# Nanobody edits against a Neisseria weixii factor H binding protein-like target

The target is the factor H binding protein-like C-terminal domain-containing protein of Neisseria weixii.

Target sequence: MSGSFQYKGVALSSNGQGVFNYHVDFAQKTGSGEITGLKEHGHITLHKAVITDKLDSTLFQGITSKPMAGIEGKATGSNLDCNPVYRLGFFGPKAEEIAGHIEVRNQDPIHKHTYTTHPIGFSGLRQ

Starting nanobody, numbered sequentially along the chain: QVQLQESGGGLVQPGGSLRLSCAASGSTSRSSVMGWYRQTPGNQRELVATILSRIFGFYADSLKGRFTISRENAENTVYLQMNSLKPEDTAIYYCKYTPLSRSDELEDYWGQGTQVTVSS

The predicted pose of the binder on its target:
């Protein structure tokens, strides 16, 4: 697969639905993107990261724990403590779809050495 | 041109269980958001659960643990397993289907609703 492609779709949290946009450069083997419209997080940046063949597939329903092609990178935004990691996988024979999540961690205000996790899920189609 | 077929509602005693299903047919997409909302008289529809095609579901915080959403992607069918039902769960439950598309404007499709009544 060569060339650069845009992916657009939706992001979900327990509080609502937002817009997912992602760019993959298969020649440079990198991707980056953003999530908007999730009120509690503002503009989420999905920072540039490299394509790997060793993504942990346990994120995805019905897939055994085999490594797969995907991207793992850092995310930043409002209420995203500790620069959480985003992970996405490529789906379809021509990477027609991507899907993944951010594990959102926030410090528990009562138990100061623990963190509450609130996942954000996303999926997009190649434009 | 998407049609939603809902089923599984009805009358149940407190502590009982029901399983709702919703099948999308017509011009469906392999990649979609499906979910369930509920509505009582005089109130707005509220989120119950949603699910993407390839990843786990998302639930309203108050319902986590009692309700489970799942889907069969090959058939564009979503299920809501409702356990330990309480009278406050009485509502009309609506299926929502949002296909992902290359368009900037996503189109939502809603089912006709199915009544769930929890009463002794």
């Amino acid at each position: 697969m060569s060339g650069s492609f845009q992916y657009k779709g939706v992001a979900l949290s327990s509080n609502g639905q937002g817009v997912f946009n992602y760019h993959v450069d298969f020649a440079q083997k990198t991707g980056s993107g953003e999530i908007t419209g999730l009120k509690e997080h503002g503009h989420i940046t999905l920072h540039k990261a490299v394509i790997t063949d060793k993504l942990d597939s346990t994120l995805f329903q019905g897939i055994t724990s085999k490594p797969m092609a995907g991207i793992e990178g850092k995310a930043t935004g409002s209420n995203l403590d500790c620069n959480p990691v985003y992970r996405l996988g490529f789906f379809g024979p021509k990477a027609e779809e991507i899907a993944g999540h951010i594990e959102v961690r926030n410090q528990d205000p009562i138990h100061k050495h623990t963190y509450t996790t609130h996942p954000i899920g996303f999926s997009g189609l190649r434009q | 041109q998407v049609q939603l077929q809902e089923s599984g509602g009805g009358l149940v005693q407190p502590g009982g269980s029901l399983r709702l299903s919703c099948a999308a047919s017509g011009s469906t997409s392999r990649s979609s958001v499906m979910g369930w909302y509920r509505q009582t008289p005089g109130n707005q529809r509220e989120l119950v659960a949603t699910i993407l095609s390839r990843i786990f579901g998302f639930y309203a915080d108050s319902l986590k643990g009692r309700f489970t959403i799942s889907r069969e992607n090959a058939e564009n069918t979503v299920y809501l397993q409702m356990n330990s039902l309480k009278p406050e769960d009485t509502a009309i439950y609506y299926c929502k289907y949002t296909p992902l598309s290359r368009s900037d404007e996503l189109e939502d499709y809603w089912g006709q609703g199915t009544q769930v009544t929890v009463s002794s």

All structures and binding changes described here are computational predictions, not experimental observations.

## Trial 1: R102W

R102W scores below the starting design, which remains the baseline. Arg102, in the binder's CDR3, lies against target Gln127 and hydrogen-bonds to its backbone. Tryptophan is a rigid and less versatile hydrogen-bond donor, but the variant cannot be placed reliably on the target, so the cause is uncertain.

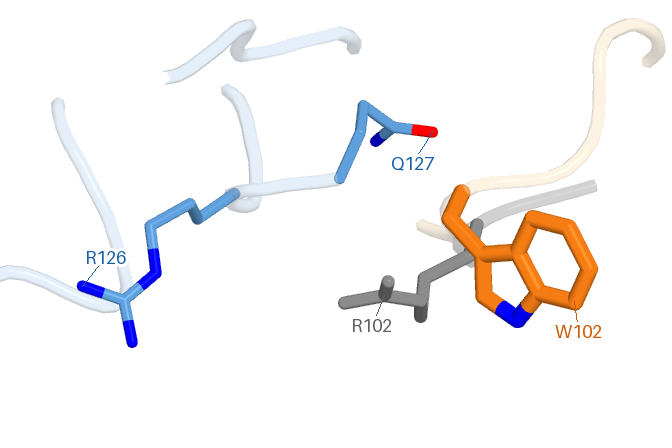
R102W near target Arg126 and Gln127, with the old side chain in gray, the new one in orange and target residues in blue. Throughout, dashed lines are the polar contacts of just the one model drawn; a bond that most other predictions lack is treated as absent in the text.

## Trial 2: D104G

D104G is predicted to be advantageous and becomes the baseline. Asp104 in CDR3 forms a salt bridge with target Lys8, whereas glycine only grazes target Val19. The nanobody repositions: its Arg30 pairs with target Glu97, Ser31 hydrogen-bonds to the target Ser123 backbone, and Val33 reaches target Gln17. Binder Leu100 leaves target Val10 and Leu125, and Arg102 no longer rests against target Gln127. Glycine's flexibility may allow a fit worth more than the lost salt bridge.

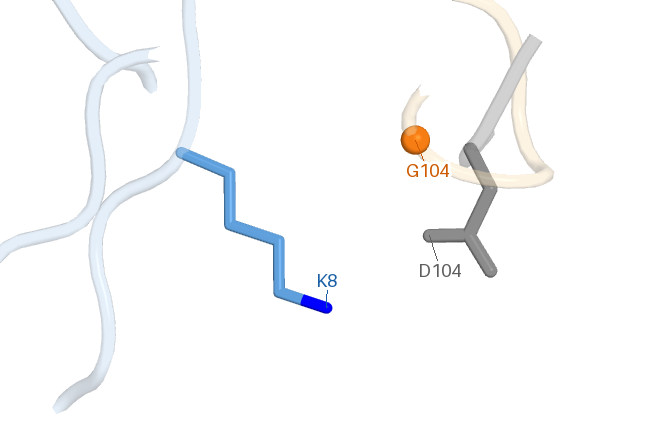
D104G beside target Lys8.

## Trial 3: R54H/L100Y

With R54H/L100Y, predicted affinity falls sharply, and the baseline stands. Position 54 in CDR2 makes only marginal contact as either residue. In CDR3, Leu100 covers target Lys8, Gly9 and Val19, but tyrosine misses Val19, and binder Leu106 loses target Val10. The larger ring may disturb this hydrophobic patch, although the edits' effects cannot be separated.

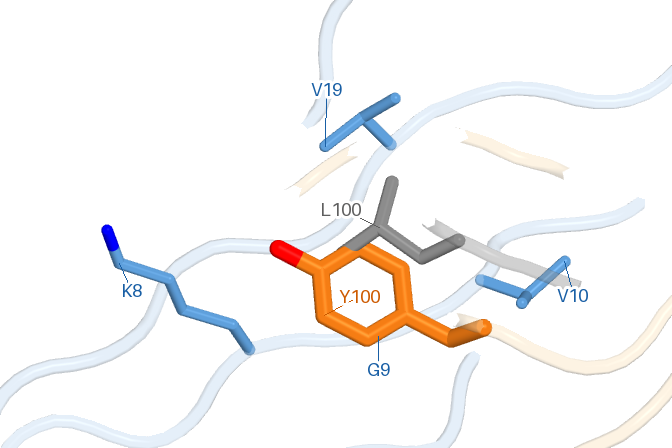
L100Y with target Lys8, Gly9, Val10 and Val19.

## Trial 4: L106T

L106T is expected to hurt and is not retained. Leu106 in CDR3 spans target Val10, Gln17, Gly18 and Val19, while the shorter, more polar threonine makes no consistent contact. The binder settles differently, gaining hydrogen bonds to target Glu97 and Gln61 but separating its Val33 from target Gln17 and its Thr50 from target Leu12. Leucine's nonpolar reach probably helps anchor the loop.

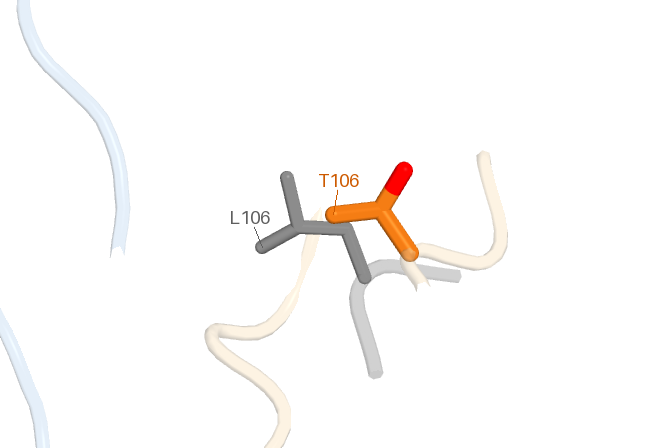
L106T, with the old binder superposed on the new pose and no target residue near enough to draw.

## Trial 5: V33N/L106F

The V33N/L106F variant is expected to be a weaker binder, so the baseline is unchanged. Val33 in CDR1 touches target Val10, Leu12 and Gln17, and asparagine trades these contacts for a hydrogen bond to target Ser123. Phe106 keeps target Val10 and adds Gly9, but abandons Gln17 through Val19. The binder moves, and its Lys96 gains a hydrogen bond to target Gln17 while its Arg30 loses target Glu97. New polar contacts apparently fail to repay the lost packing, though either edit could be responsible.

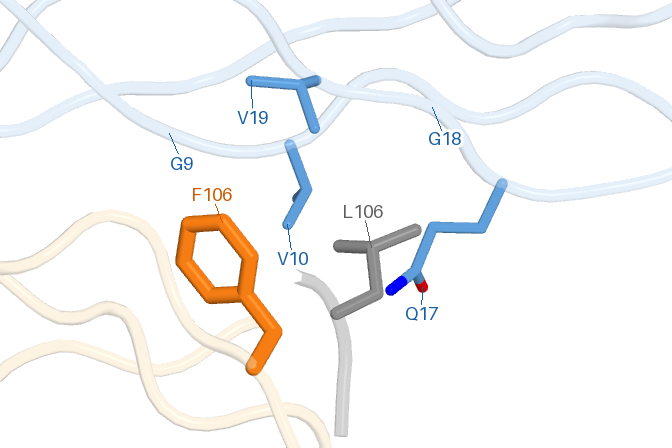
L106F among target Gly9, Val10, Gln17, Gly18 and Val19.

## Trial 6: S31Q/D108F

S31Q/D108F scores far below the baseline and is discarded. Ser31 in CDR1 sits against target Leu125 and hydrogen-bonds to the target Ser123 backbone, while Asp108 in CDR3 only brushes target Gln17. Both replacements are larger and could crowd the interface, but no dependable bound model emerges to test that idea.

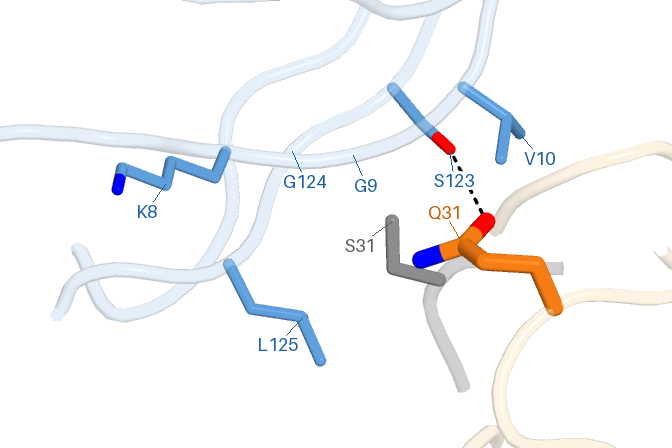
S31Q with target Lys8 through Val10 and Ser123 through Leu125.

## Trial 7: L100G

L100G is predicted to be severely damaging and is dropped. Leucine's contacts with target Lys8, Gly9 and Val19 give way to faint ones with Gly9 and Val10. Binder Leu106 also loses target Val10, and binder Arg30 loses its salt bridge to target Glu97. This suggests that the side chain at position 100 both covers the target and supports other contacts.

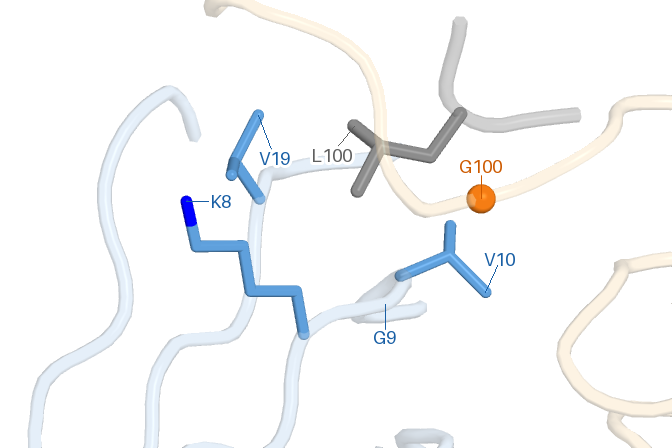
L100G with target Lys8, Gly9, Val10 and Val19.

## Trial 8: V33I

Predicted affinity rises with V33I, which is carried forward. Isoleucine meets the same target residues as valine: Val10, Leu12 and Gln17. The contacts alone therefore do not explain the gain, but the extra carbon may fill this largely hydrophobic site more completely while preserving the branched shape.

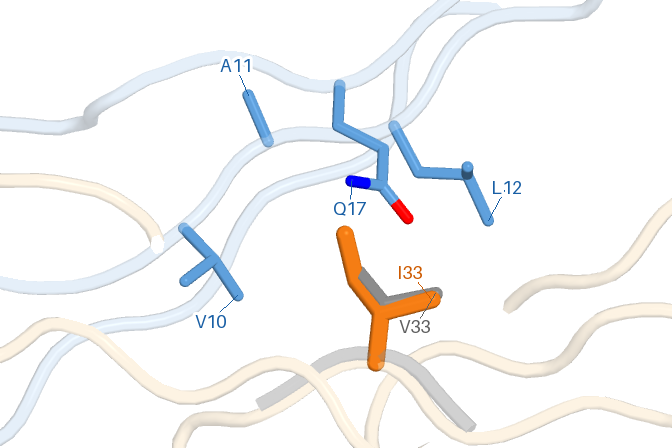
V33I next to target Val10, Ala11, Leu12 and Gln17.

## Trial 9: S31A/S53R

S31A/S53R is expected to help, and both edits join the baseline. Ala31 gives up serine's hydrogen bonds to target Ser123 but fits against Ser123, Gly124 and Leu125. In CDR2, Ser53 hardly reaches the target, whereas arginine forms a salt bridge with target Glu97 and lies along Ala99 and Ser123. Binder Arg54 loses its own bridge to Glu97, Ile55 leaves target Ala99, and Phe56 gains target Gly100. Close packing and a well-placed charge are both plausible contributors, and neither is tested alone.

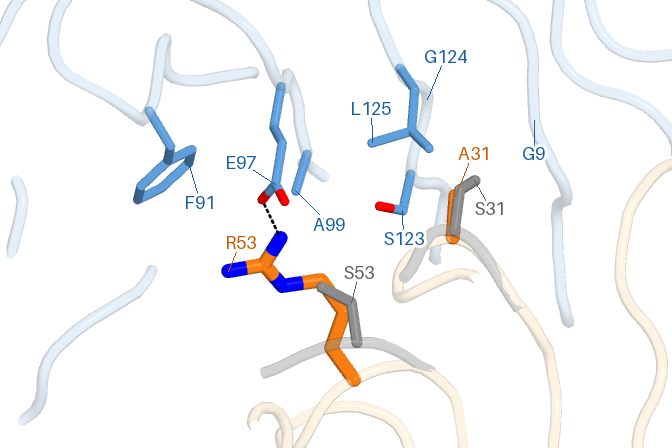
S31A/S53R with target Gly9, Phe91, Glu97, Ala99 and Ser123 through Leu125.

## Trial 10: L52F/K96T

L52F/K96T is expected to give a much weaker binder and is set aside. Leu52 in CDR2 rests on target Leu12, Gly121 and Phe122, and Lys96 in CDR3 hydrogen-bonds to target Gln17. Phenylalanine may be too bulky and threonine too short for these roles, but the variant's placement is too uncertain to tell.

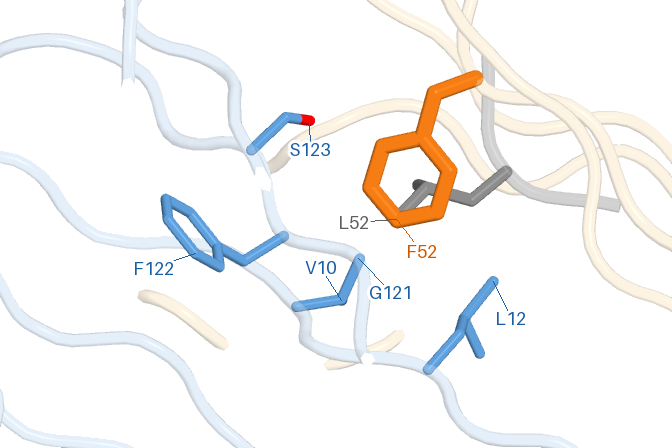
L52F near target Val10, Leu12, Gly121, Phe122 and Ser123.

## Trial 11: R30K/G104R

R30K/G104R scores below the baseline, and neither edit is kept. Lys30 in CDR1 preserves arginine's salt bridge to target Glu97. Arg104 touches target Lys8, bringing positive charges together where glycine had none, and binder Ala31 loses target Ser123. Repulsion or reduced loop flexibility could explain the result, although a cost from R30K is not excluded.

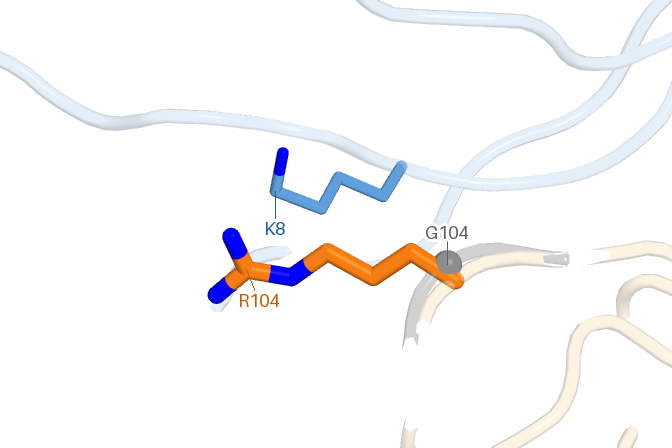
G104R beside target Lys8.

## Trial 12: F58T/T98H

Predicted affinity falls steeply with F58T/T98H, leaving the baseline in place. Phe58 in CDR2 covers target Leu12, Ser13, Ser14 and Pro119, but threonine retains only the serines. In CDR3, His98 replaces threonine's packing against target Gln17 with a hydrogen bond. The binder realigns, with its Thr50 leaving target Leu12 and its Leu52 moving from target Gly121 toward Ser123. Loss of the ring's hydrophobic coverage is a likely factor, but it is not isolated from T98H.

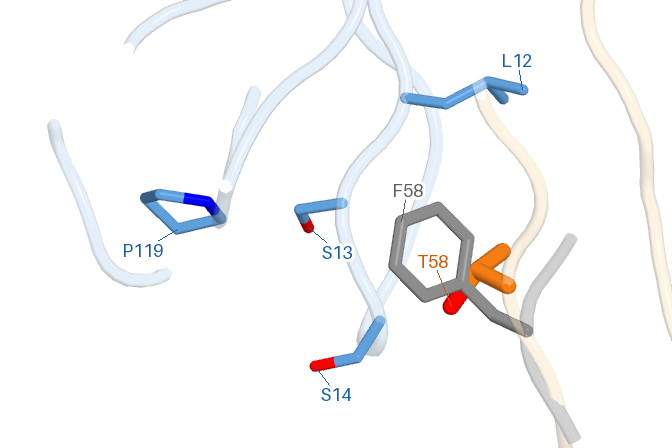
F58T with target Leu12, Ser13, Ser14 and Pro119.

## Trial 13: L100I

L100I is predicted to be tolerated, scoring about level with the baseline, which keeps leucine. Isoleucine loses target Lys8 but holds Gly9 and Val19. Aliphatic coverage of those residues thus appears to matter more than the Lys8 contact.

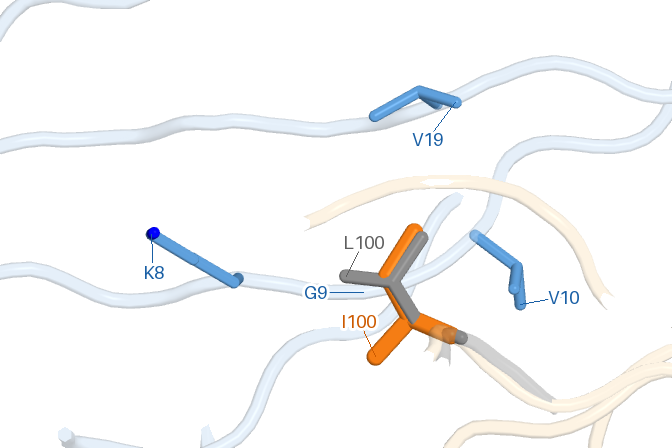
L100I with target Lys8, Gly9, Val10 and Val19.

## Trial 14: S32W

S32W is predicted to be damaging and is not adopted. At this CDR1 position, serine and tryptophan alike only skim target Val10. Binder Ala31 and Arg53 both lose target Ser123, and Phe56 loses target Gly100, while Arg30 and Arg54 pick up other contacts. The bulky ring may disturb its neighbors without adding useful contact of its own.

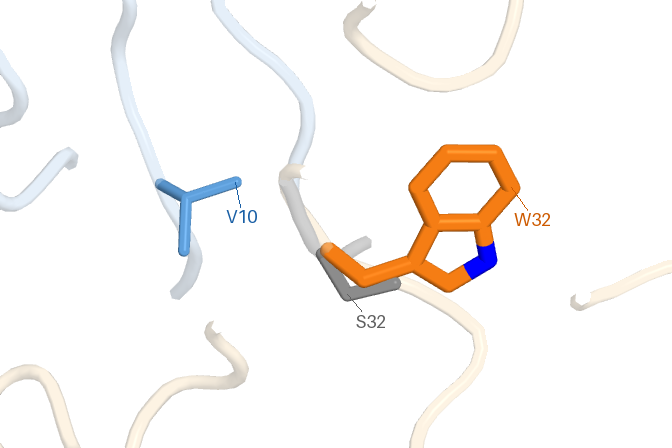
S32W near target Val10.

## Trial 15: L100N

L100N scores well below the baseline, a large loss, and is rejected. Asparagine hydrogen-bonds to the target Lys8 backbone and touches Gly9, but loses Val19. Binder Thr98 gains a hydrogen bond to target Gln17, while Leu106 again parts from target Val10. Asparagine is close to leucine in size, so hydrophobic character seems to be what is missing.

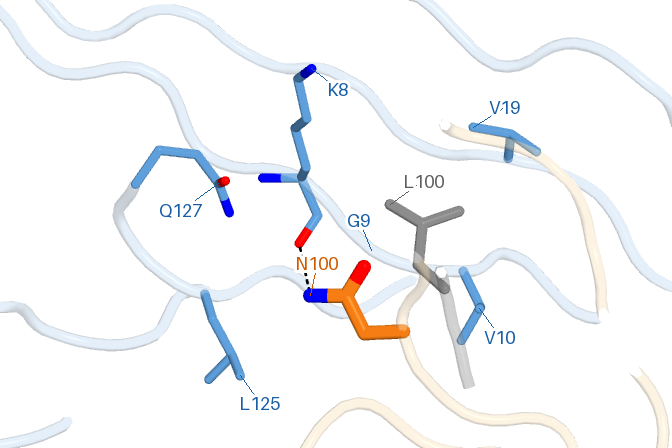
L100N with target Lys8, Gly9, Val10, Val19, Leu125 and Gln127.

## Trial 16: S32R

S32R is expected to weaken binding, and the baseline is retained. Arginine, like serine, makes only glancing contact with target Val10, and binder Leu52 gains a contact with that residue. These changes do not explain the decline, but together with S32W it suggests that large side chains suit position 32 poorly.

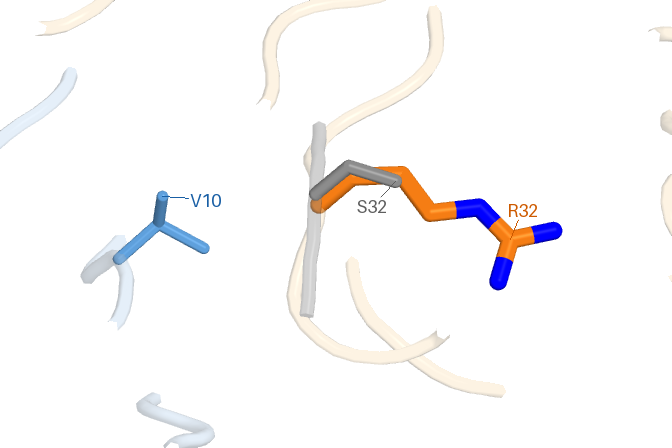
S32R near target Val10.

## Final design

The best design carries S31A/V33I/S53R/D104G. It scores far above the start, and its interface is modelled with confidence.

Final sequence: QVQLQESGGGLVQPGGSLRLSCAASGSTSRASIMGWYRQTPGNQRELVATILRRIFGFYADSLKGRFTISRENAENTVYLQMNSLKPEDTAIYYCKYTPLSRSGELEDYWGQGTQVTVSS

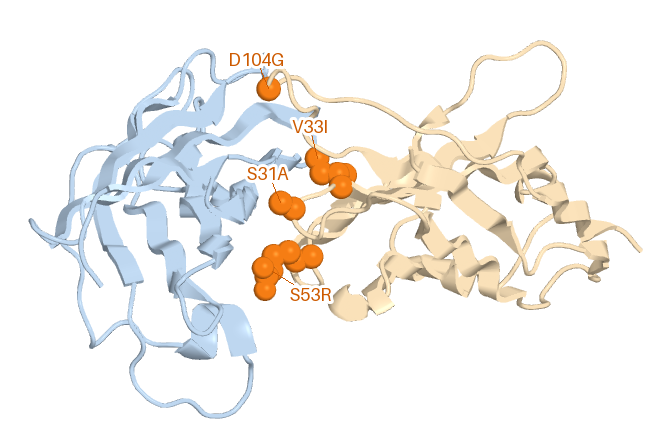
The final complex, with the target in pale blue, the binder in pale orange and side chains that differ from the start as orange spheres.

## What the target wants from a binder

The predictions favor nonpolar coverage of the target's strands. Binder position 100 does best with leucine or isoleucine over target Gly9 and Val19, position 106 with leucine across target Val10 and Gln17 through Val19, and position 33 with isoleucine against target Val10 and Leu12. In CDR2, Thr50, Leu52, Phe56 and Phe58 extend this coverage over target Leu12 and the strand from Pro119 to Phe122, and Ile55 meets target Phe60. These CDR2 contacts are modelled, but their individual value is untested.

Around this core, the favored design presents Arg30 and Arg53 to target Glu97, and Lys96 and Thr98 to target Gln17. It keeps small residues at positions 31, 32 and 104, with glycine preferred at 104 even over an aspartate that pairs with target Lys8.

The predictions argue against shrinking the leucines at 100 and 106 or making them polar, and against bulk at position 32. Less certainly, because the evidence comes from paired edits, they also disfavor removing the ring at 58, placing asparagine at 33 and putting a positive charge beside target Lys8.